A nanobody against the protein component of ribonuclease P

The target was the protein component of ribonuclease P from Verrucomicrobiota, part of the enzyme that trims the 5′ ends of precursor transfer RNAs.

Target sequence: MSQNFKRSVRLLKKVEFQEVKKSSNKTRSLYFWGQARVLPSTCLPKLGIITTRRLGPAHERNRARRLVRELFRKNILKIQNGTSLIILPRKNILDSTYKTLEAEFIAFLGKLQTLK

The site combined a strand, running from target Lys46 to Ile50, with neighbouring helices. These carried hydrophobic residues such as Phe5, Val9, Phe17 and Ile76 among many basic ones, including Lys13, Lys21, Arg65, Arg69 and Arg73.

The binder was a nanobody of 125 residues, numbered here sequentially along the chain, without an antibody numbering scheme.

Starting sequence: QVQLQESGGGTVQPGGSLKLSCSAAPEIRSFIKEMGWFRQAPGQEREFVAGIEKSSGTTYYADSVKGRFTISRDNAMNAVYLQMNSVKAEDTAVYYCAALLSREGADVEIITLYWGQGTQVTVSS

The predicted pose of the binder on its target:
């Protein structure tokens, strides 16, 4: 595996992840806590998903991550380029339908001012 | 460095068929969770066409291509293919291979989407 690619992914992760965590642009809802940073850029949106042990056992954390990945993938083109996003799914995500979660995800992105 | 390389683009008559290929560079293969295709016609925003998950093999299609396009992969998810059948004029676009990469830890997952350089598909009567 190319060391330059691994280094580039790590550097982007460290810099943007740290800067997003410092951002005051944050919100929470029933299903998500998150924060975002939007830069003037043509780069596609990036996502960090954080699942803590408070959410539940490993299989529930994995399910929560898969749900957020799917929400992001299906809606990535609605998100402003240059957006870096951190999302912590809350436990309620596991008890809802995908249709409800997608509507709430779009509303959540709107509150973070990340929609195109 | 090119991380995703498309091939197979070209000109095709309406109703015809074309197969697109995309190979992932070895250095990103272990991080890939999904691969797929997006397209962009002149003056339009890029849109999703088709995707396939690495672990389950589950496929997804935009409504505009269901029944006409088929996405597939090799066994190791090193390459993805788009079989385009019954093509229409509205399928004319630059087609971009995309890979959704994930780096996972116990509590943290970082998701990144990478694009290829694109390959032109032109449907001409």

All structures and binding effects were model predictions, and experiments might show something different. Each trial made replacements in the parent sequence, meaning the best design up to that point, and was compared with it. The starting design could not be placed on the target with confidence.

Trial 1 combined p.Glu109Ile and p.Ile110Leu in the binder's CDR3 loop, and the variant came out behind in the prediction. Like its parent, it had no reliable placement, so contacts could not explain the difference. The starting design remained the parent sequence.

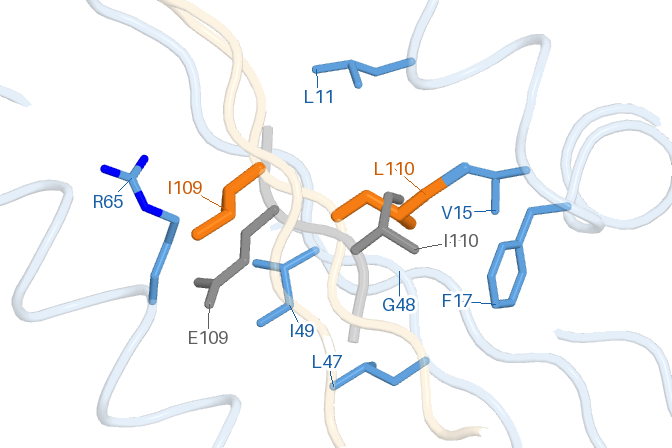
The replacements p.Glu109Ile and p.Ile110Leu are shown with target Phe17, Ile49 and Arg65, with old side chains gray, new ones orange and target residues blue. Here and below, any dashes link polar atoms that lie close in one sampled model; some don't hold up in repeat predictions, and the text doesn't count them.

Trial 2 paired p.Phe31Tyr in CDR1 with p.Arg103Ile in CDR3, and computed binding went up sharply. The nanobody now had a defined position, with Tyr31 against target Phe5 and Ile103 against target Val9 and Lys13. Exchanging a positive charge for a hydrophobic group plausibly suited this basic surface, although the two contributions could not be separated. This variant became the parent sequence.

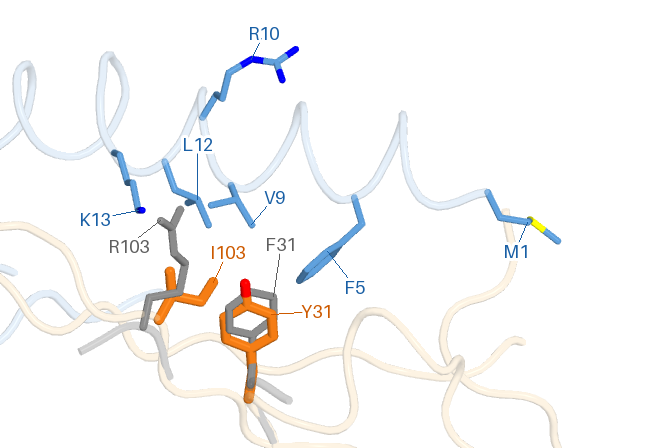
The replacements p.Phe31Tyr and p.Arg103Ile appear with target Phe5, Val9 and Lys13.

In trial 3, p.Tyr31Phe and p.Ile103Val were predicted to weaken binding. Phe31 still met target Phe5 and added Lys6, while framework Phe38 picked up target Ile76. Valine, one carbon shorter than isoleucine, kept target Val9 but lost Lys13. That shorter reach may have mattered, as may the missing tyrosine hydroxyl. Neither replacement was kept.

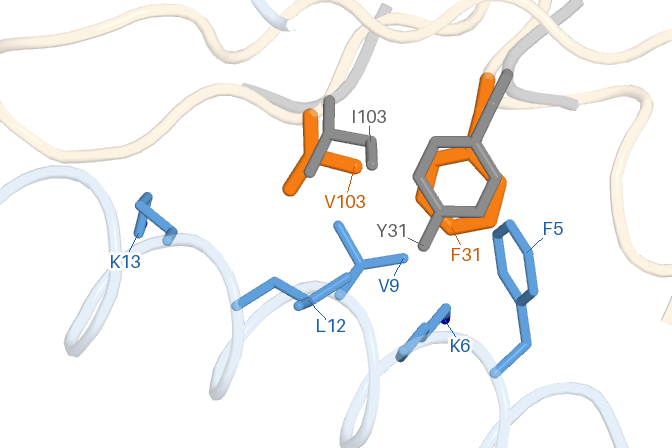
Target Phe5, Lys6, Val9 and Lys13 accompany p.Tyr31Phe and p.Ile103Val.

Trial 4 made p.Glu104Gln and p.Tyr114Val, both in CDR3, and the result was expected to be a weaker binder. Position 104 only grazed target Lys13 before and after. Tyr114 had rested against target Phe5, whereas valine found no stable partner, and binder Glu27 also left Phe5. Lost aromatic packing seemed the likelier cause, and the parent sequence stood.

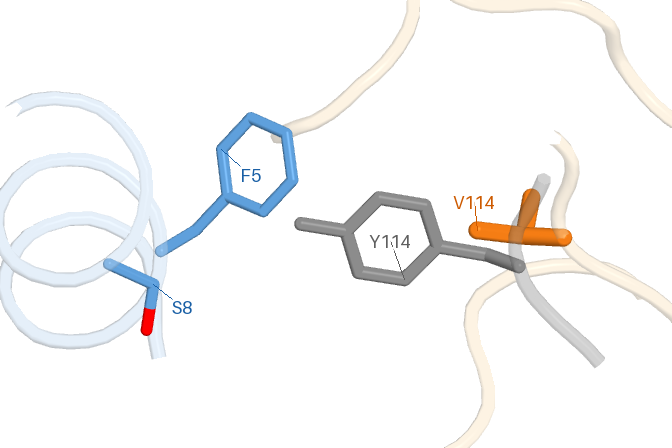
The replacement p.Tyr114Val is drawn with target Phe5 and Ser8.

With p.Glu104Ala and p.Leu113Tyr in trial 5, computed binding went down steeply. Alanine gave up the faint contact with target Lys13. In CDR3, Leu113 had sat against target Leu44 and Ile76, but tyrosine exchanged Leu44 for Arg73. Binder Asp107 lost its salt bridge to target Lys21, and binder Gln1 and Tyr114 lost their contacts too. The bulky ring may have disturbed the loop's seating, and the variant was dropped.

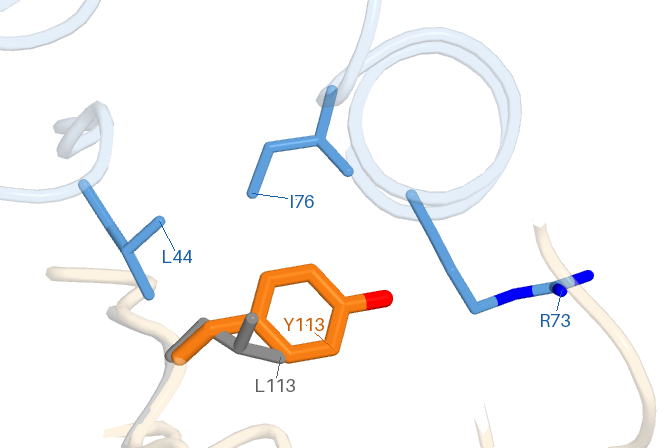
The replacement p.Leu113Tyr is shown with target Leu44, Arg73 and Ile76.

Trial 6 introduced p.Ile103Leu and p.Ile110Asn, which came out far behind in the prediction. Leucine, isoleucine's differently branched isomer, held target Val9 but not Lys13. Ile110 had nestled among target Leu12, Lys13 and Phe17, of which asparagine retained only Phe17, and the nanobody shifted on the target. A small polar amide probably made a poor substitute on this largely hydrophobic patch. Both isoleucines stayed.

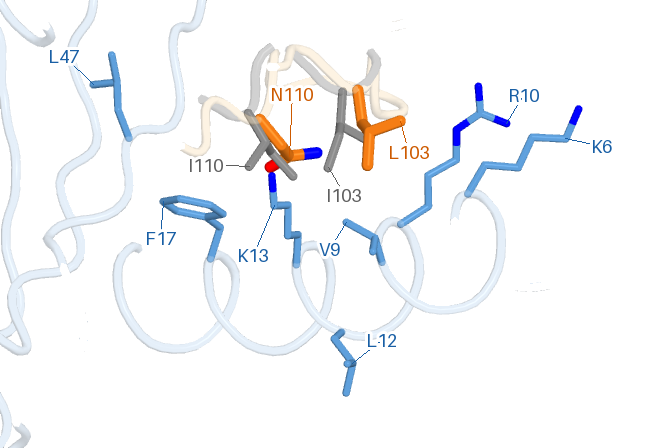
The replacements p.Ile103Leu and p.Ile110Asn appear with target Val9, Leu12, Lys13 and Phe17.

In trial 7, p.Ile103Arg and p.Asp107His were predicted to weaken binding greatly. Arginine gave up the packing against target Val9 and Lys13 and put a positive charge near that lysine. Histidine surrendered the salt bridge to target Lys21 and merely brushed Ile49 and Ile50. Binder Glu27 and Ile110 also lost contacts. Both replacements made the loop less negative, probably a poor match for these lysines, and neither was retained.

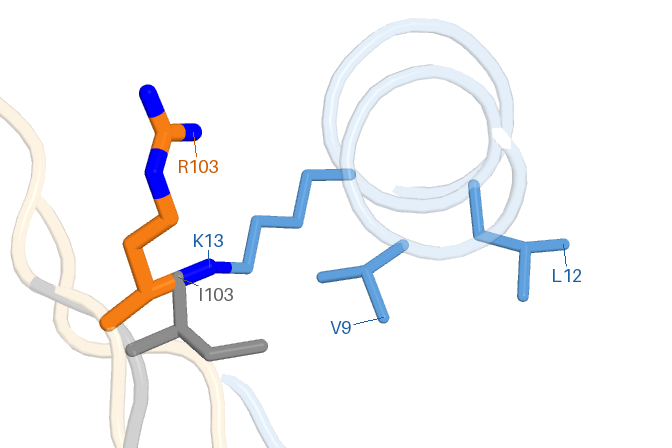
Target Val9, Leu12 and Lys13 are drawn with p.Ile103Arg.

Trial 8 tried p.Gly105Asp and p.Tyr114Leu, giving what was expected to be a much weaker binder. Aspartate lost glycine's slight contact with target Lys13, and leucine, like valine before it, failed to hold target Phe5. Binder Asp107 traded its Lys21 salt bridge for a backbone hydrogen bond to target Thr51, while binder Val108 moved from Gly48 to Phe17. Losing glycine's flexibility may have reshaped the loop. The parent sequence was unchanged.

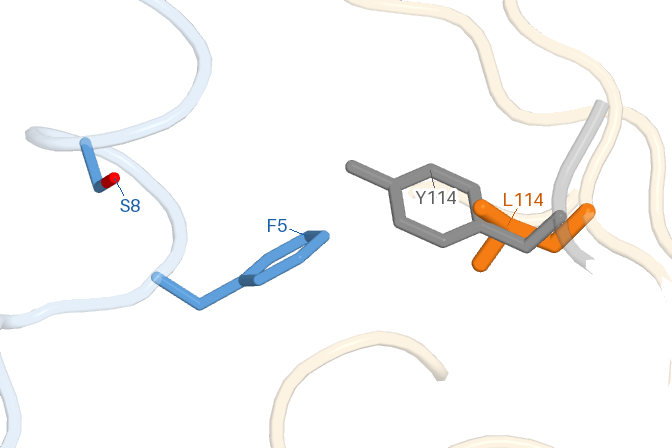
The replacement p.Tyr114Leu appears with target Phe5 and Ser8.

For trial 9, the replacements were p.Ile103Asn and p.Glu109Trp, and computed binding went down by a wide margin. The nanobody could no longer be placed reliably. In the parent sequence, Glu109 had formed a backbone hydrogen bond with target Ile49 and salt bridges with Arg65 and Arg69. Tryptophan could supply no such charge, and asparagine removed the hydrophobic group beside target Val9. Either loss might have been responsible, and both replacements were discarded.

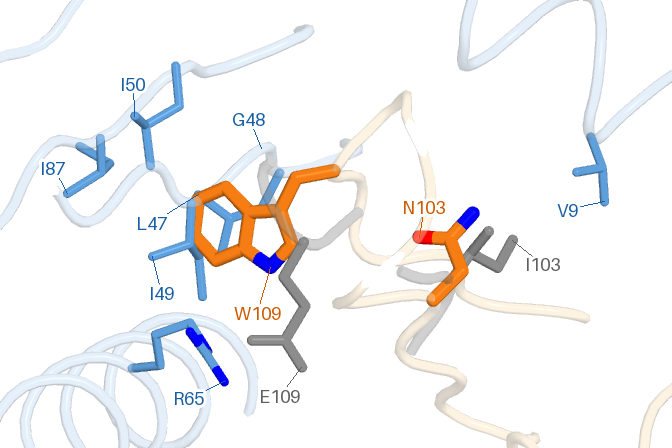
The variant with p.Ile103Asn and p.Glu109Trp is laid onto its parent's pose, with target Val9, Ile49 and Arg65.

Trial 10 brought together p.Glu104Leu and p.Ile110Phe, and predicted binding was essentially unchanged. Leu104 grazed target Lys13 just as glutamate had. Phe110 preserved the contacts with target Leu12, Lys13 and Phe17, and binder Leu100 gained target Phe72. The patch apparently had room for a larger hydrophobic side chain, but with no clear gain the parent sequence stayed.

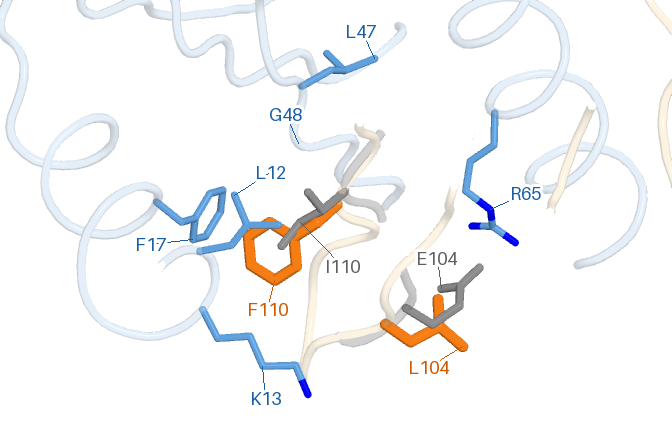
The replacements p.Glu104Leu and p.Ile110Phe are shown with target Leu12, Lys13 and Phe17.

Trial 11 joined p.Glu34Asn in CDR1 with p.Leu113Ile, and the pair came out behind in the prediction. Asn34 still lay against target Arg73 and hydrogen-bonded to Glu70, but lacked glutamate's salt bridge to Arg73. Ile113 kept target Ile76 and exchanged Leu44 for Phe72 and Arg73. The nanobody shifted, gaining contacts through Tyr31, Lys33 and Glu53 while losing others through Glu27 and Ile110. The gains apparently fell short, and the variant was set aside.

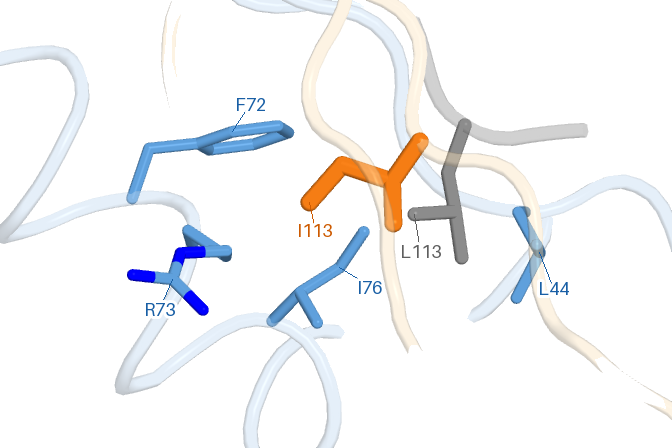
Target Leu44, Phe72, Arg73 and Ile76 accompany p.Leu113Ile.

In trial 12, p.Thr112Glu and p.Leu113Tyr were predicted to weaken binding substantially. Threonine had only skimmed target Lys46, whereas glutamate formed salt bridges with Lys13 and Lys46, and this time Tyr113 retained target Leu44 and Ile76. Those local contacts did not explain the result. Elsewhere, binder Asp107 lost target Lys21, Leu101 lost Phe5 and Gln1 lost Met1, suggesting a cost spread across the interface. Neither replacement was kept.

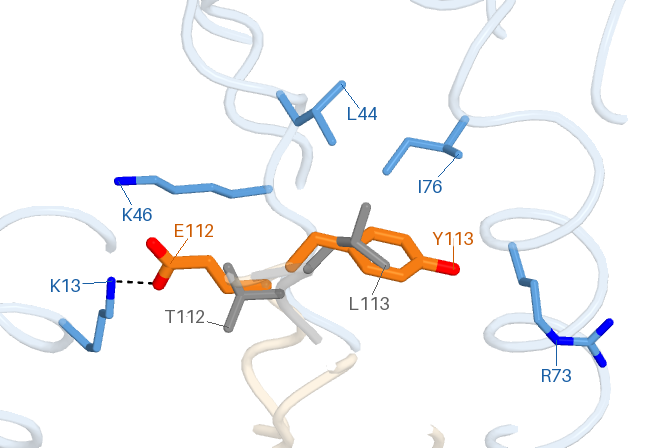
The replacements p.Thr112Glu and p.Leu113Tyr appear with target Lys13, Leu44, Lys46 and Ile76.

Trial 13 combined p.Lys33Asn in CDR1 with p.Glu104Arg, and this variant was expected to be a stronger binder. Lys33 had held a positive charge close to target Arg69, while neutral asparagine lay against that arginine and hydrogen-bonded to it. Arg104, however, brought its own positive charge near target Arg65. Relief of repulsion at position 33 was the more plausible benefit, though it was not tested alone. Both replacements entered the parent sequence.

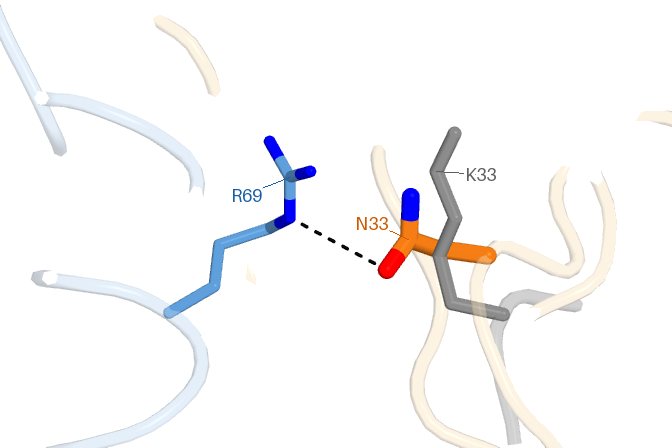
The replacement p.Lys33Asn is drawn with target Arg69.

Trial 14 made p.Leu100Gln and p.Ile111Val in CDR3, and computed binding went down markedly. Leucine had leaned on target Arg73, but glutamine made only glancing contact with Arg69 and Arg73. Val111 kept the backbone hydrogen bond to target Leu47 and most of isoleucine's neighbours, yet lost Ile49, which binder Glu109 picked up. Binder Asn33 lost its hydrogen bond to Arg69. Thinner hydrophobic packing was a likely cause, and the parent sequence held.

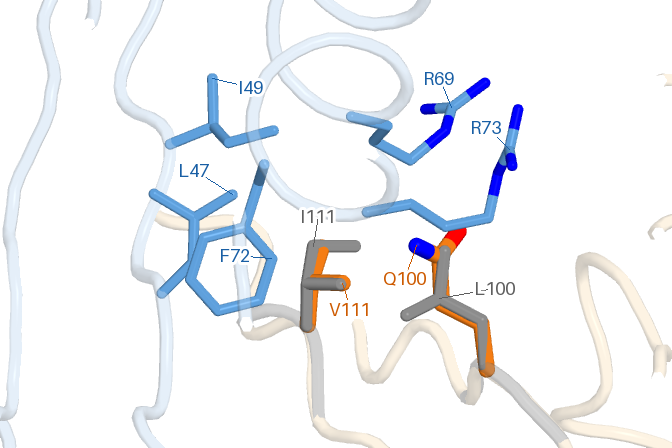
The replacements p.Leu100Gln and p.Ile111Val are shown with target Leu47, Ile49, Arg69 and Arg73.

With p.Ile111Tyr and p.Leu113Trp, trial 15 came out behind in the prediction. Tyr111 kept the backbone bond and added a hydrogen bond to target Arg69, but lost Phe72. Trp113 exchanged target Leu44 for Arg73. Binder Glu109 lost its salt bridge to Arg69 and Leu100 left Arg73, although Glu27 gained a hydrogen bond to the backbone of target Ser2. The large rings may have crowded their neighbours, and they were not retained.

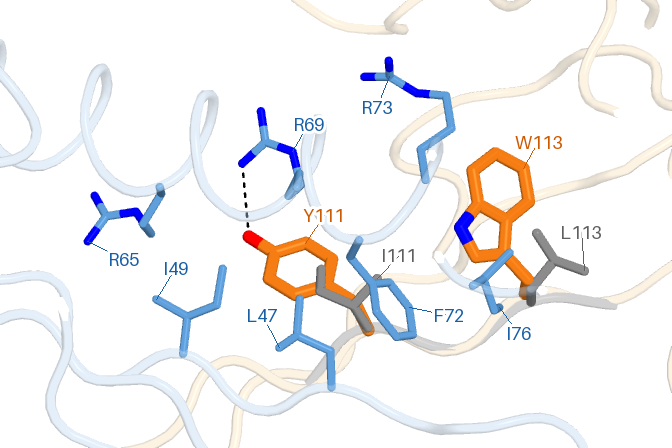
Target Leu47, Arg69, Phe72, Arg73 and Ile76 appear with p.Ile111Tyr and p.Leu113Trp.

Trial 16 paired p.Glu34Ser with p.Ile110Arg, and the product was expected to be a far weaker binder. Serine offered target Arg73 a hydrogen bond in place of a salt bridge. Arg110 still met target Leu12 and Phe17 but lost Lys13, as did binder Ile103, and Asp107 again traded Lys21 for the backbone of Thr51. Removing an acid and adding a base probably both suited this target poorly. The variant was dropped.

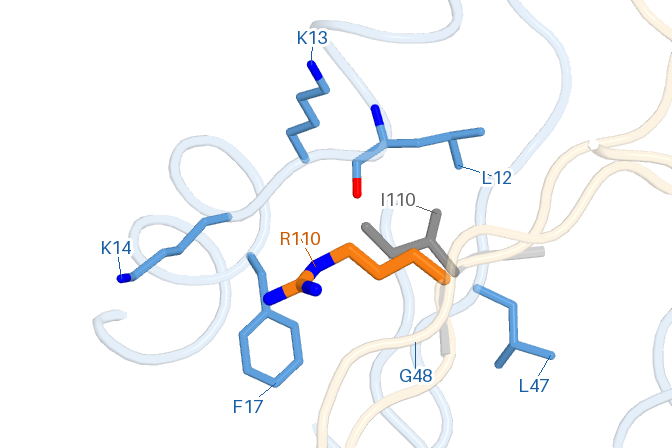
The replacement p.Ile110Arg is drawn with target Leu12, Lys13 and Phe17.

In trial 17, p.Glu34Ala and p.Ile110Val were predicted to weaken binding. Alanine lost the salt bridge and scarcely reached target Arg73. Valine held target Leu12 and Phe17 but not Lys13, suggesting that reach mattered here as well as hydrophobic character. The parent sequence stood.

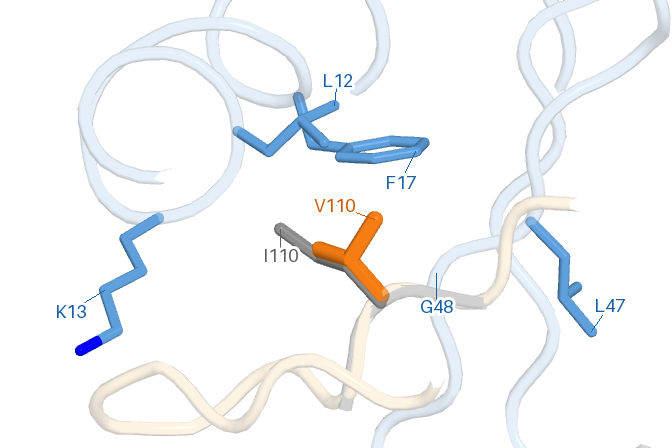
Target Leu12, Lys13 and Phe17 accompany p.Ile110Val.

Trial 18 combined p.Glu34Ala with p.Leu100Gln, and computed binding went down sharply. Ala34 again made little contact with target Arg73, although Gln100 touched and hydrogen-bonded to it. Binder Asn33 lost target Arg69, and framework Phe48 moved from Arg73 to Lys74. Since trial 17 shared the alanine, p.Leu100Gln appeared costlier than p.Ile110Val in that setting. Neither replacement was kept.

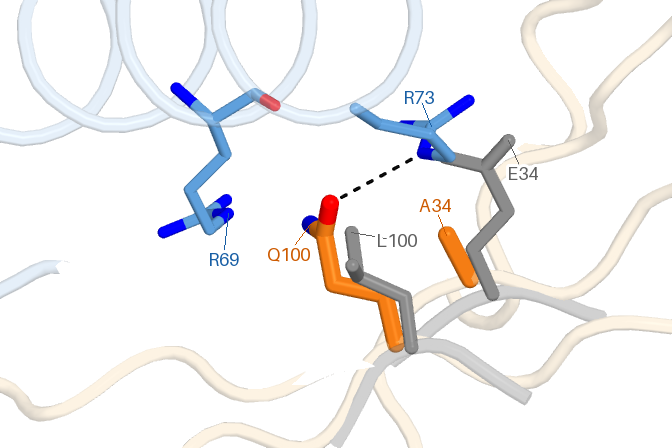
The replacements p.Glu34Ala and p.Leu100Gln are shown with target Arg69 and Arg73.

The best design overall came from trial 13 and carried p.Phe31Tyr, p.Lys33Asn, p.Arg103Ile and p.Glu104Arg. It came out far ahead of the start in the prediction, with a confidently modelled interface.

Final sequence: QVQLQESGGGTVQPGGSLKLSCSAAPEIRSYINEMGWFRQAPGQEREFVAGIEKSSGTTYYADSVKGRFTISRDNAMNAVYLQMNSVKAEDTAVYYCAALLSIRGADVEIITLYWGQGTQVTVSS

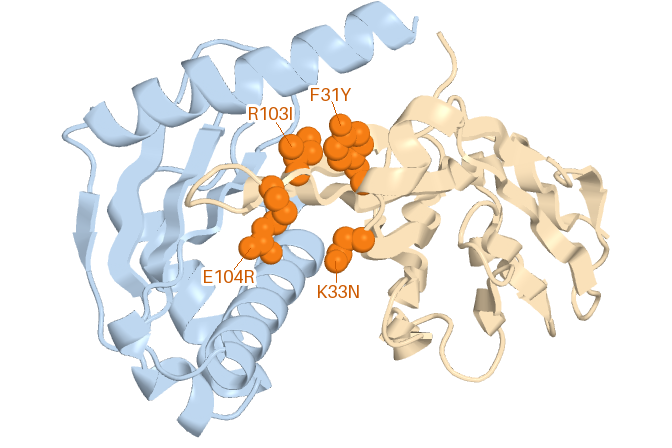
The whole final complex is shown with the target pale blue, the binder pale orange and the side chains that differ from the start as orange spheres.

Since the replacements came in pairs, preferences at single positions remained inferences. The predictions favored a CDR3 running along the target's strand, with backbone hydrogen bonds from binder Glu109 to Ile49 and from Ile111 to Leu47. Around it they favored well-fitted hydrophobic side chains: Ile103 at target Val9 and Lys13, isoleucine or phenylalanine at position 110 by Leu12 and Phe17, Ile111 at Ile49 and Phe72, Leu113 at Leu44 and Ile76, and Leu100 at Arg73. Binder Tyr31 and Tyr114 supplied aromatic partners for target Phe5.

Opposite the basic residues, the predictions favored keeping binder Glu34 at target Arg73, Asp107 at Lys21 and Glu109 at Arg65 and Arg69, with neutral Asn33 beside Arg69. Position 104 seemed tolerant, even of arginine, and extra acids at 105 or 112 came with no overall gain. They argued against removing the established acids, placing polar or positive side chains at 103 or 110, putting glutamine at 100, introducing large rings at 111 or 113, and giving up the ring at 114.